Designing a minibinder against the ferric uptake regulation protein

Target sequence: MTDLISRGVAKGLRMTDQRRVVARVIAVADDHPDVEELYARAVQVDPKISLATVYRTVKIFEEAGLLERLEFGDGRARYEDAERDHHDHLIDVNTGQVIEFVDPEIEALQERIAARLGYRLIGHRLELLGVPVKKG

Starting binder: NELIRELVELVFEFFEEFLELFIDEPLSYDEIEEIVDDYLDEAFDIIIQVLRSENRSLTQEEIFELVEIIDEEAFRIFEEFWERLQ

The two are predicted to dock like this:
Amino acid sequence: MTDLISRGVAKGLRMTDQRRVVARVIAVADDHPDVEELYARAVQVDPKISLATVYRTVKIFEEAGLLERLEFGDGRARYEDAERDHHDHLIDVNTGQVIEFVDPEIEALQERIAARLGYRLIGHRLELLGVPVKKG
Amino acid sequence: NELIRELVELVFEFFEEFLELFIDEPLSYDEIEEIVDDYLDEAFDIIIQVLRSENRSLTQEEIFELVEIIDEEAFRIFEEFWERLQ
């Protein structure tokens, strides 16, 4: 088991009860919440949790490498567990909706490009920006 | 931002006084660090409350920047305090 709380303990982070609440909220999220959305969800679990605790916890987790920060240019960073299964992001620039995808052809191309340059690829981040082409 | 700077300055003025309460206490580095961490959570909550009572709203990015400024300066002050104890 490689859950976020266990990884935090392994990195030497002080995992208070309230930080554990924030970690659990992040772990079950599948929609890339920003910090205020995390706060709203955390309060449902522990009504005593403060906004300050959530902001500080998110910052601490990000600095420890437990969270990936996704920046889309709207001033609202979004977060996910850094060890969530790999995926790339397509962002609807009109709504800010994030669509997850994985494409094996893109993955293979990235590896071939790195190999041509003399490198073995150990990771990447890909964010596509778009608008809908048809209204349904 | 002038109000924010004044609040931050007050936080650190009281933080230095707060640390002096522990100068004769037989606490480990980790024990004092925990107390500092709790102080910073409460100080930050107070700043946010004051800003909201003054109808001042911060963006998420501004709040994260405030967290970074407060934590960095508090840690610097704490390290200087700890060095004096050695």

All structures and outcomes here are model predictions, untested by experiment.

1. Q: On the binder's third helix, Gln60 hydrogen-bonds to target Asp34 and touches Val35, Glu36 and Tyr55, while Val67 rests against target Arg56 and Lys59. How is the Q60W+V67A mutant predicted to fare against the starting design, our running best? A: Far worse, with no reliable placement on the target. Tryptophan may crowd a polar site while alanine leaves a gap.

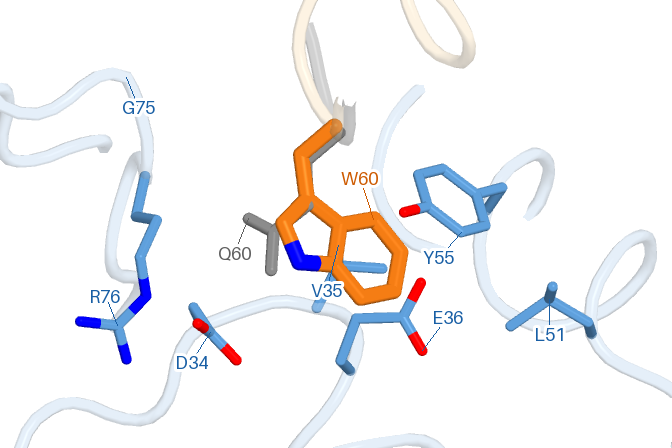
Q60W overlaid on the earlier design's pose near target Asp34, Val35, Glu36 and Tyr55, with the old side chain gray, the new one orange and target residues blue. In every panel, a dashed line is a polar contact in that particular model; the text goes by what most predictions agree on, which may be fewer bonds.

2. Q: Binder Ile63 leans on target Tyr55, and binder Phe64 sits among target Val35, Tyr55, Val58 and Lys59. Is I63M+F64Y predicted to bind worse than the running best? A: Yes, worse. Met63 keeps its contact, but Tyr64 trades Val58 and Lys59 for target Ala77 and a hydrogen bond to Tyr79. The hydroxyl may draw the ring out of its hydrophobic seat.

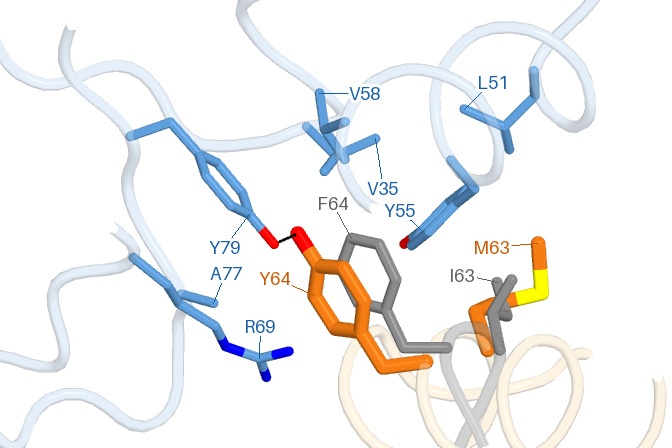
I63M+F64Y beside target Val35, Tyr55, Val58, Ala77 and Tyr79.

3. Q: Binder Phe64 occupies that hydrophobic patch, and binder Asp71 forms a salt bridge with target Arg56. With F64H+D71E, is predicted binding tightened or loosened? A: Greatly loosened, and the model finds no convincing pose. Since glutamate preserves the charge, the smaller, more polar histidine is the likelier cause.

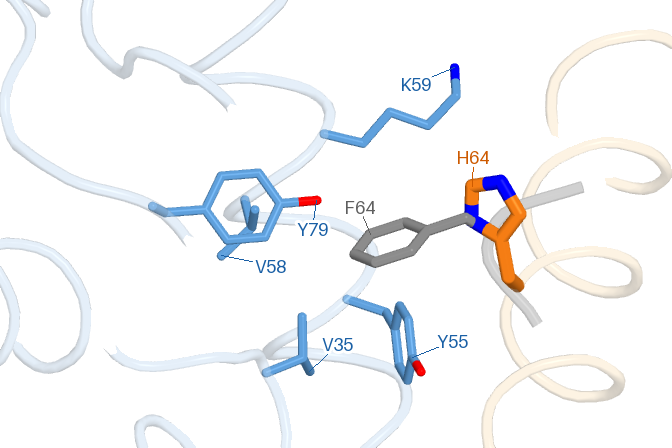
F64H beside target Val35, Tyr55, Val58 and Lys59.

4. Q: On the binder's second helix, Asp45 hydrogen-bonds to target Ser50 and the backbone of Ala52. How does D45I+F64W, which also replaces the ring in the hydrophobic patch, fare in the model? A: Worse than the running best. Trp64 keeps phenylalanine's partners, but Ile45 merely touches Ser50. Its side chain cannot hydrogen-bond, which may explain the decline.

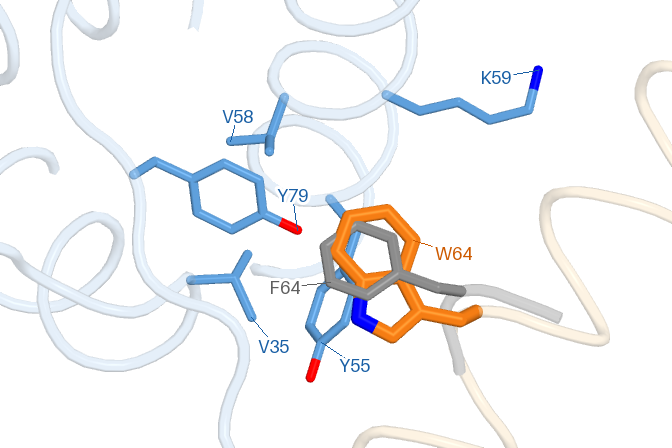
F64W beside target Val35, Tyr55, Val58 and Lys59.

5. Q: Binder Glu68 pairs with target Lys59, and binder Asp71 with target Arg56. Is E68D+D71I expected to bind worse? A: Yes, it is. Asp68 keeps its salt bridge but lies near target Glu63, a possible repulsion. Ile71 touches Arg56 without a charge to offer, and binder Asp45 loses its bond to Ser50.

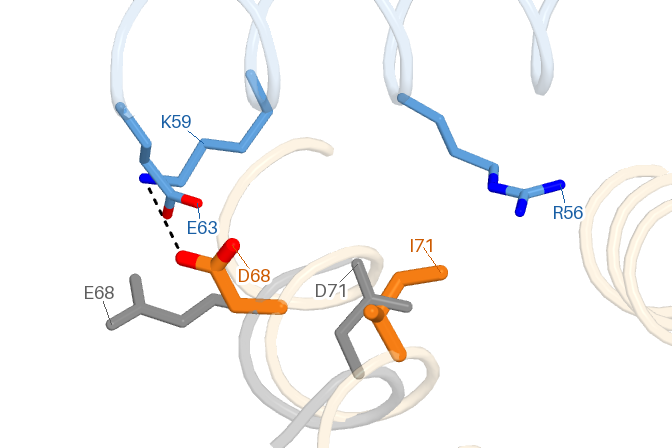
E68D+D71I beside target Arg56, Lys59 and Glu63.

6. Q: On the second helix, binder Glu42 has no lasting target contact, and Phe44 touches target Ala52. Does E42H+F44I tighten or loosen predicted binding? A: It tightens it, and this mutant becomes the running best. His42 stays off the target, while Ile44 reaches both Ala52 and Arg56, and binder Leu40 now meets Arg56 too. A smaller side chain at 44 may let the helix settle closer, though neither swap is tested alone.

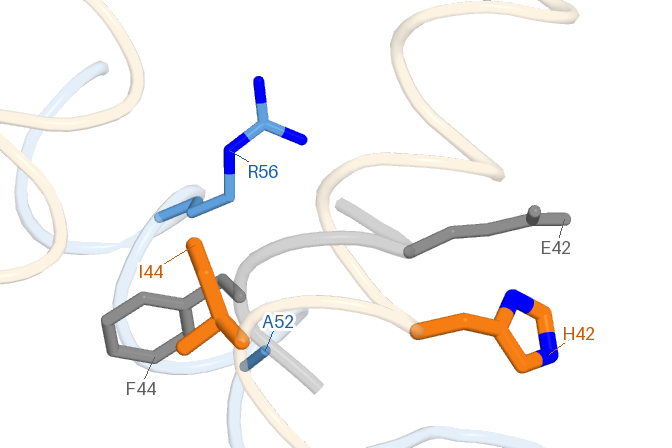
E42H+F44I with target Ala52 and Arg56.

7. Q: Binder Glu33 only grazes target Arg14, while binder Asp41 hydrogen-bonds to target Thr53 and pairs with Arg56. How is E33Y+D41H predicted to fare? A: Worse than the new running best. Tyr33 lies against Arg14, and His41 keeps the Thr53 bond while touching Ala52 and Arg56. Binder Asp37 loses its salt bridge to Arg14, though binder Asp30 gains one, so the contacts offer no clear explanation.

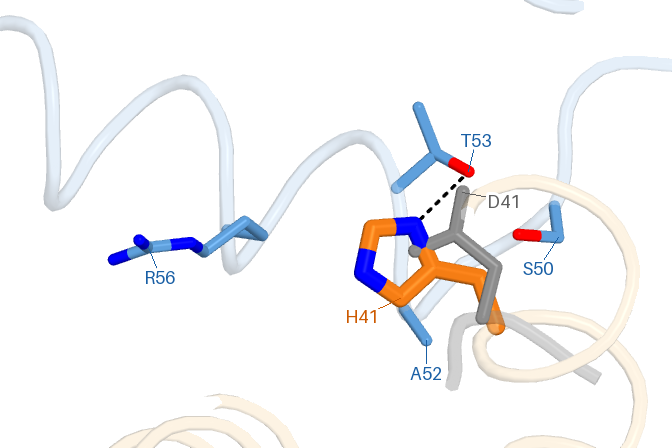
D41H beside target Ala52, Thr53 and Arg56.

8. Q: Binder Leu40 rests on target Arg56, and binder Asp45 bonds to target Ser50 and Ala52. Is L40R+D45Y worse in the model? A: Yes, far worse. Arg40 brings a positive charge close to Arg56, and Tyr45 touches Ser50 but makes neither hydrogen bond. Repulsion and lost anchoring probably add up.

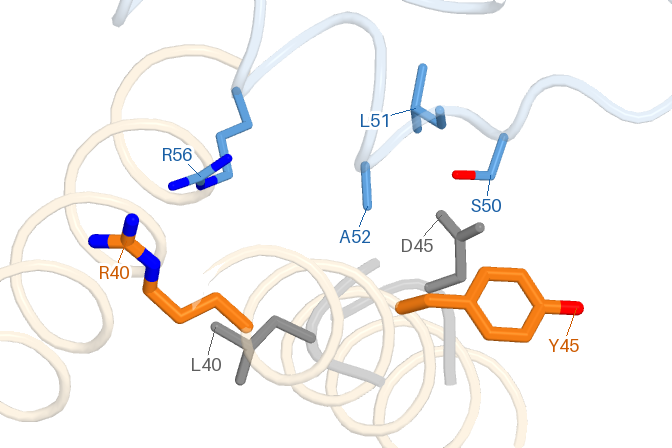
L40R+D45Y beside target Ser50, Ala52 and Arg56.

9. Q: Binder Glu33 skims target Arg14, and binder Asp71 pairs with target Arg56. With E33D+D71W, is computed binding tightened or loosened? A: Loosened, by the look of it. Asp33 gains a salt bridge to Arg14, while Trp71 replaces a salt bridge with packing against Arg56. Binder Asp37 and Leu40 also lose contacts, and which swap is responsible is unclear.

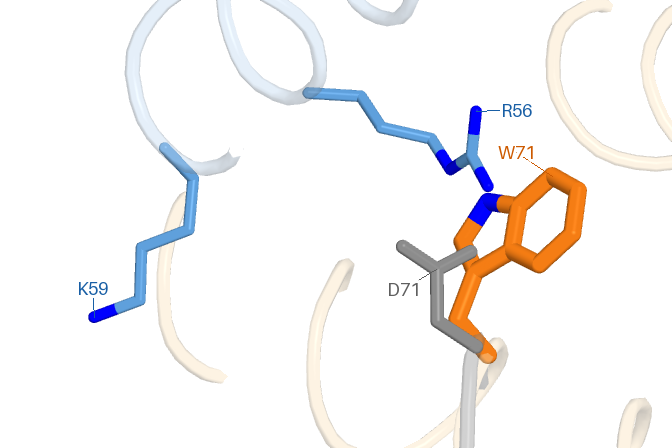
D71W beside target Arg56 and Lys59.

10. Q: Binder Phe64 covers the hydrophobic patch, including target Tyr79 in the running best, and binder Val67 touches target Arg56 and Lys59. How is F64S+V67A expected to fare? A: Far worse, with no dependable pose. Shrinking both side chains probably strips away much of the third helix's hydrophobic grip.

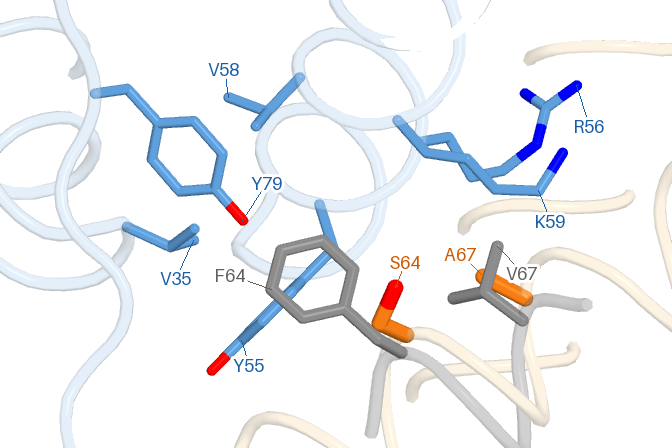
F64S+V67A beside target Val35, Tyr55, Arg56, Val58 and Lys59.

11. Q: Binder Asp37 forms salt bridges with target Arg14, Arg19 and Arg56, and binder Asp41 engages target Thr53 and Arg56. Is D37A+D41I predicted to bind worse? A: Yes, worse. Ala37 scarcely reaches Arg56, and Ile41 only packs against it. Removing both acids may leave this arginine cluster with too little opposing charge.

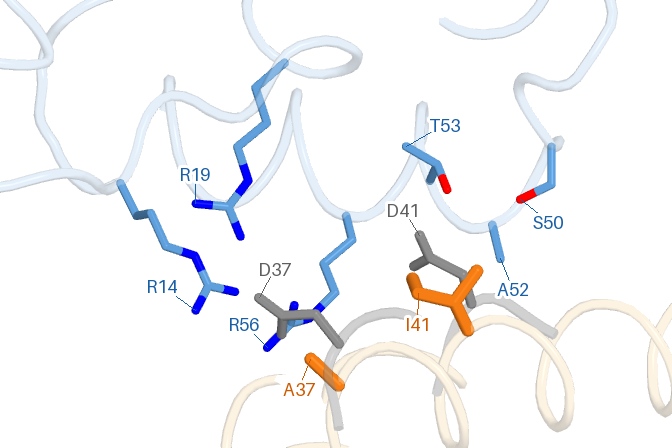
D37A+D41I beside target Arg14, Arg19, Thr53 and Arg56.

12. Q: Binder Asp45 bonds to target Ser50 and Ala52, while binder Phe64 spans the hydrophobic patch. Does D45N+F64V tighten or loosen modelled binding? A: It loosens it greatly. Even the similarly shaped Asn45 loses both hydrogen bonds, and Val64 reaches only target Tyr55. Valine seems too short to fill the patch.

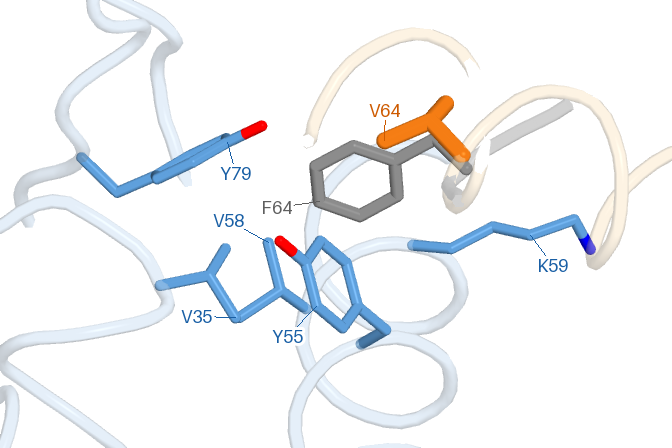
F64V beside target Val35, Tyr55, Val58, Lys59 and Tyr79.

13. Q: Binder Gln60 hydrogen-bonds to target Asp34, and binder Val67 lies against target Arg56 and Lys59. How does Q60L+V67Q fare in the prediction? A: Far worse, without a trustworthy placement. Leucine cannot make that bond, and glutamine puts a polar group at a packing position. As in the first mutant, the two positions change together, so either could be responsible.

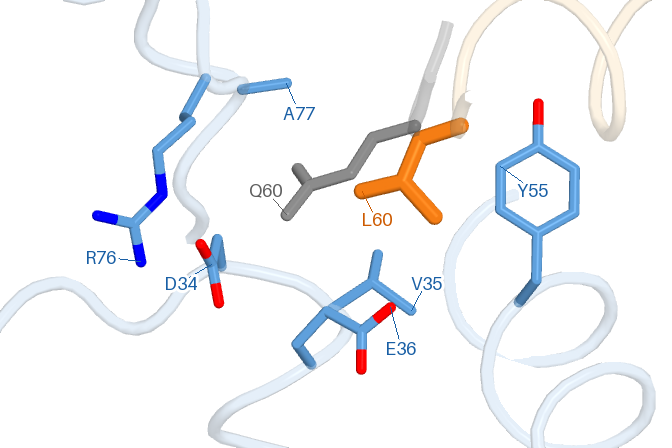
Q60L beside target Asp34, Val35, Glu36 and Arg76.

14. Q: Binder Asp41 and Asp71 both pair with target Arg56, and Asp41 also bonds to target Thr53. Is D41L+D71W predicted to bind worse? A: No, better, and it becomes the running best. Leu41 packs against Ala52 and Arg56, and Trp71 against Arg56. Binder Glu61 gains a salt bridge to target Arg69, while binder Asp37 keeps only its bridge to Arg14. Arginine's long chain and flat end can suit nonpolar neighbours. Since D71W fares worse alongside E33D, the gain may come from Leu41 or from the combination.

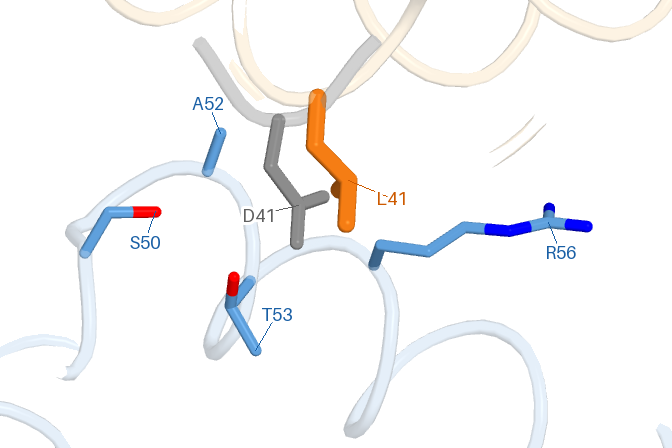
D41L beside target Ala52, Thr53 and Arg56.

15. Q: Binder Asp30 has no stable target contact, and binder Trp71 now rests on target Arg56. With D30N+W71S, is predicted binding tightened or loosened? A: Greatly loosened. Asn30 still makes no steady contact, Ser71 hardly reaches Arg56, and binder Leu41 slips off it. Binder Glu68 also loses its salt bridge to target Lys59. Serine offers neither bulk nor charge, which likely matters, although Asn30 removes a charge too.

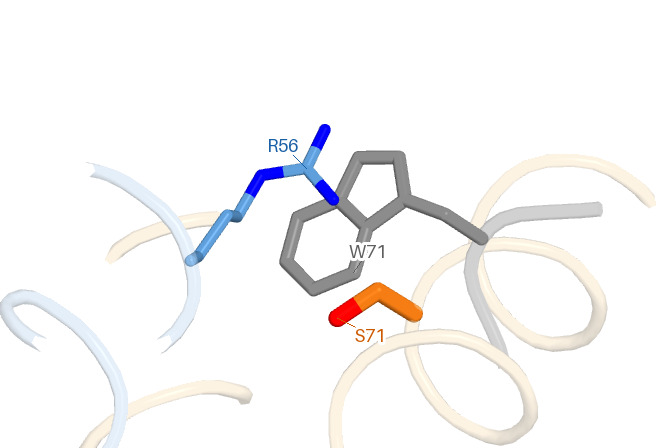
W71S beside target Arg56.

16. Q: Binder Glu34 packs against target Arg14 and forms a salt bridge with it, while binder Leu51 has no persistent target contact. How is E34D+L51M predicted to fare? A: About equally, so the running best stands. Asp34 keeps both interactions and Met51 stays off the target, suggesting that either acid serves at 34.

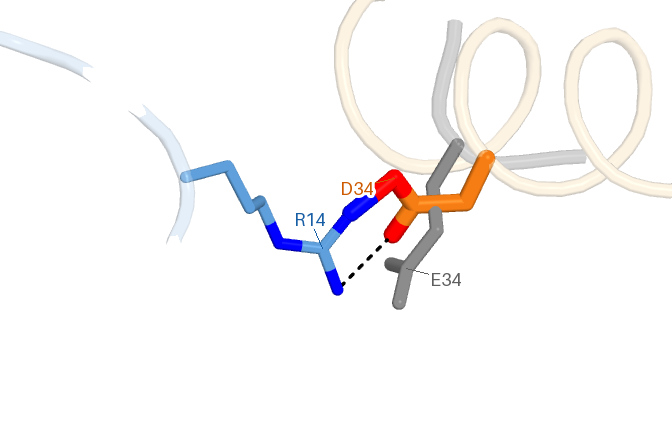
E34D beside target Arg14.

The overall best is mutant 14, which carries D41L+E42H+F44I+D71W and is predicted to bind far better than the starting design.

Final binder: NELIRELVELVFEFFEEFLELFIDEPLSYDEIEEIVDDYLLHAIDIIIQVLRSENRSLTQEEIFELVEIIWEEAFRIFEEFWERLQ

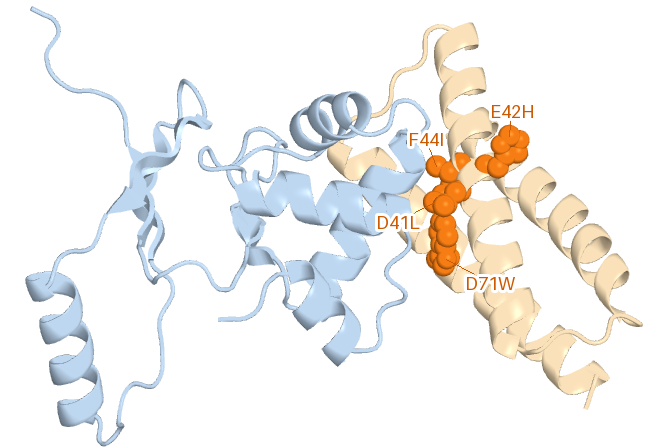
The final complex, with the target pale blue, the binder pale orange and side chains that differ from the start as orange spheres.

What does this target want? On the binder's third helix, the predictions favor Phe64 in the patch formed by target Val35, Tyr55 and Val58, supported by Ile63 and Val67. They also favor keeping Gln60 bonded to target Asp34 and Glu68 paired with target Lys59. On the second helix, they favor Asp45 for target Ser50 and Ala52, and acids at 34 and 37 facing target Arg14. Around target Ala52 and Arg56, the preferred combination is nonpolar: binder Leu41, Ile44 and Trp71.

The predictions argue against small or polar residues at binder position 64, serine at 71, losing the hydrogen bonds at 45 or 60, and positive charge beside target Arg56. Because every mutant carries two swaps, these preferences for individual positions remain inferences.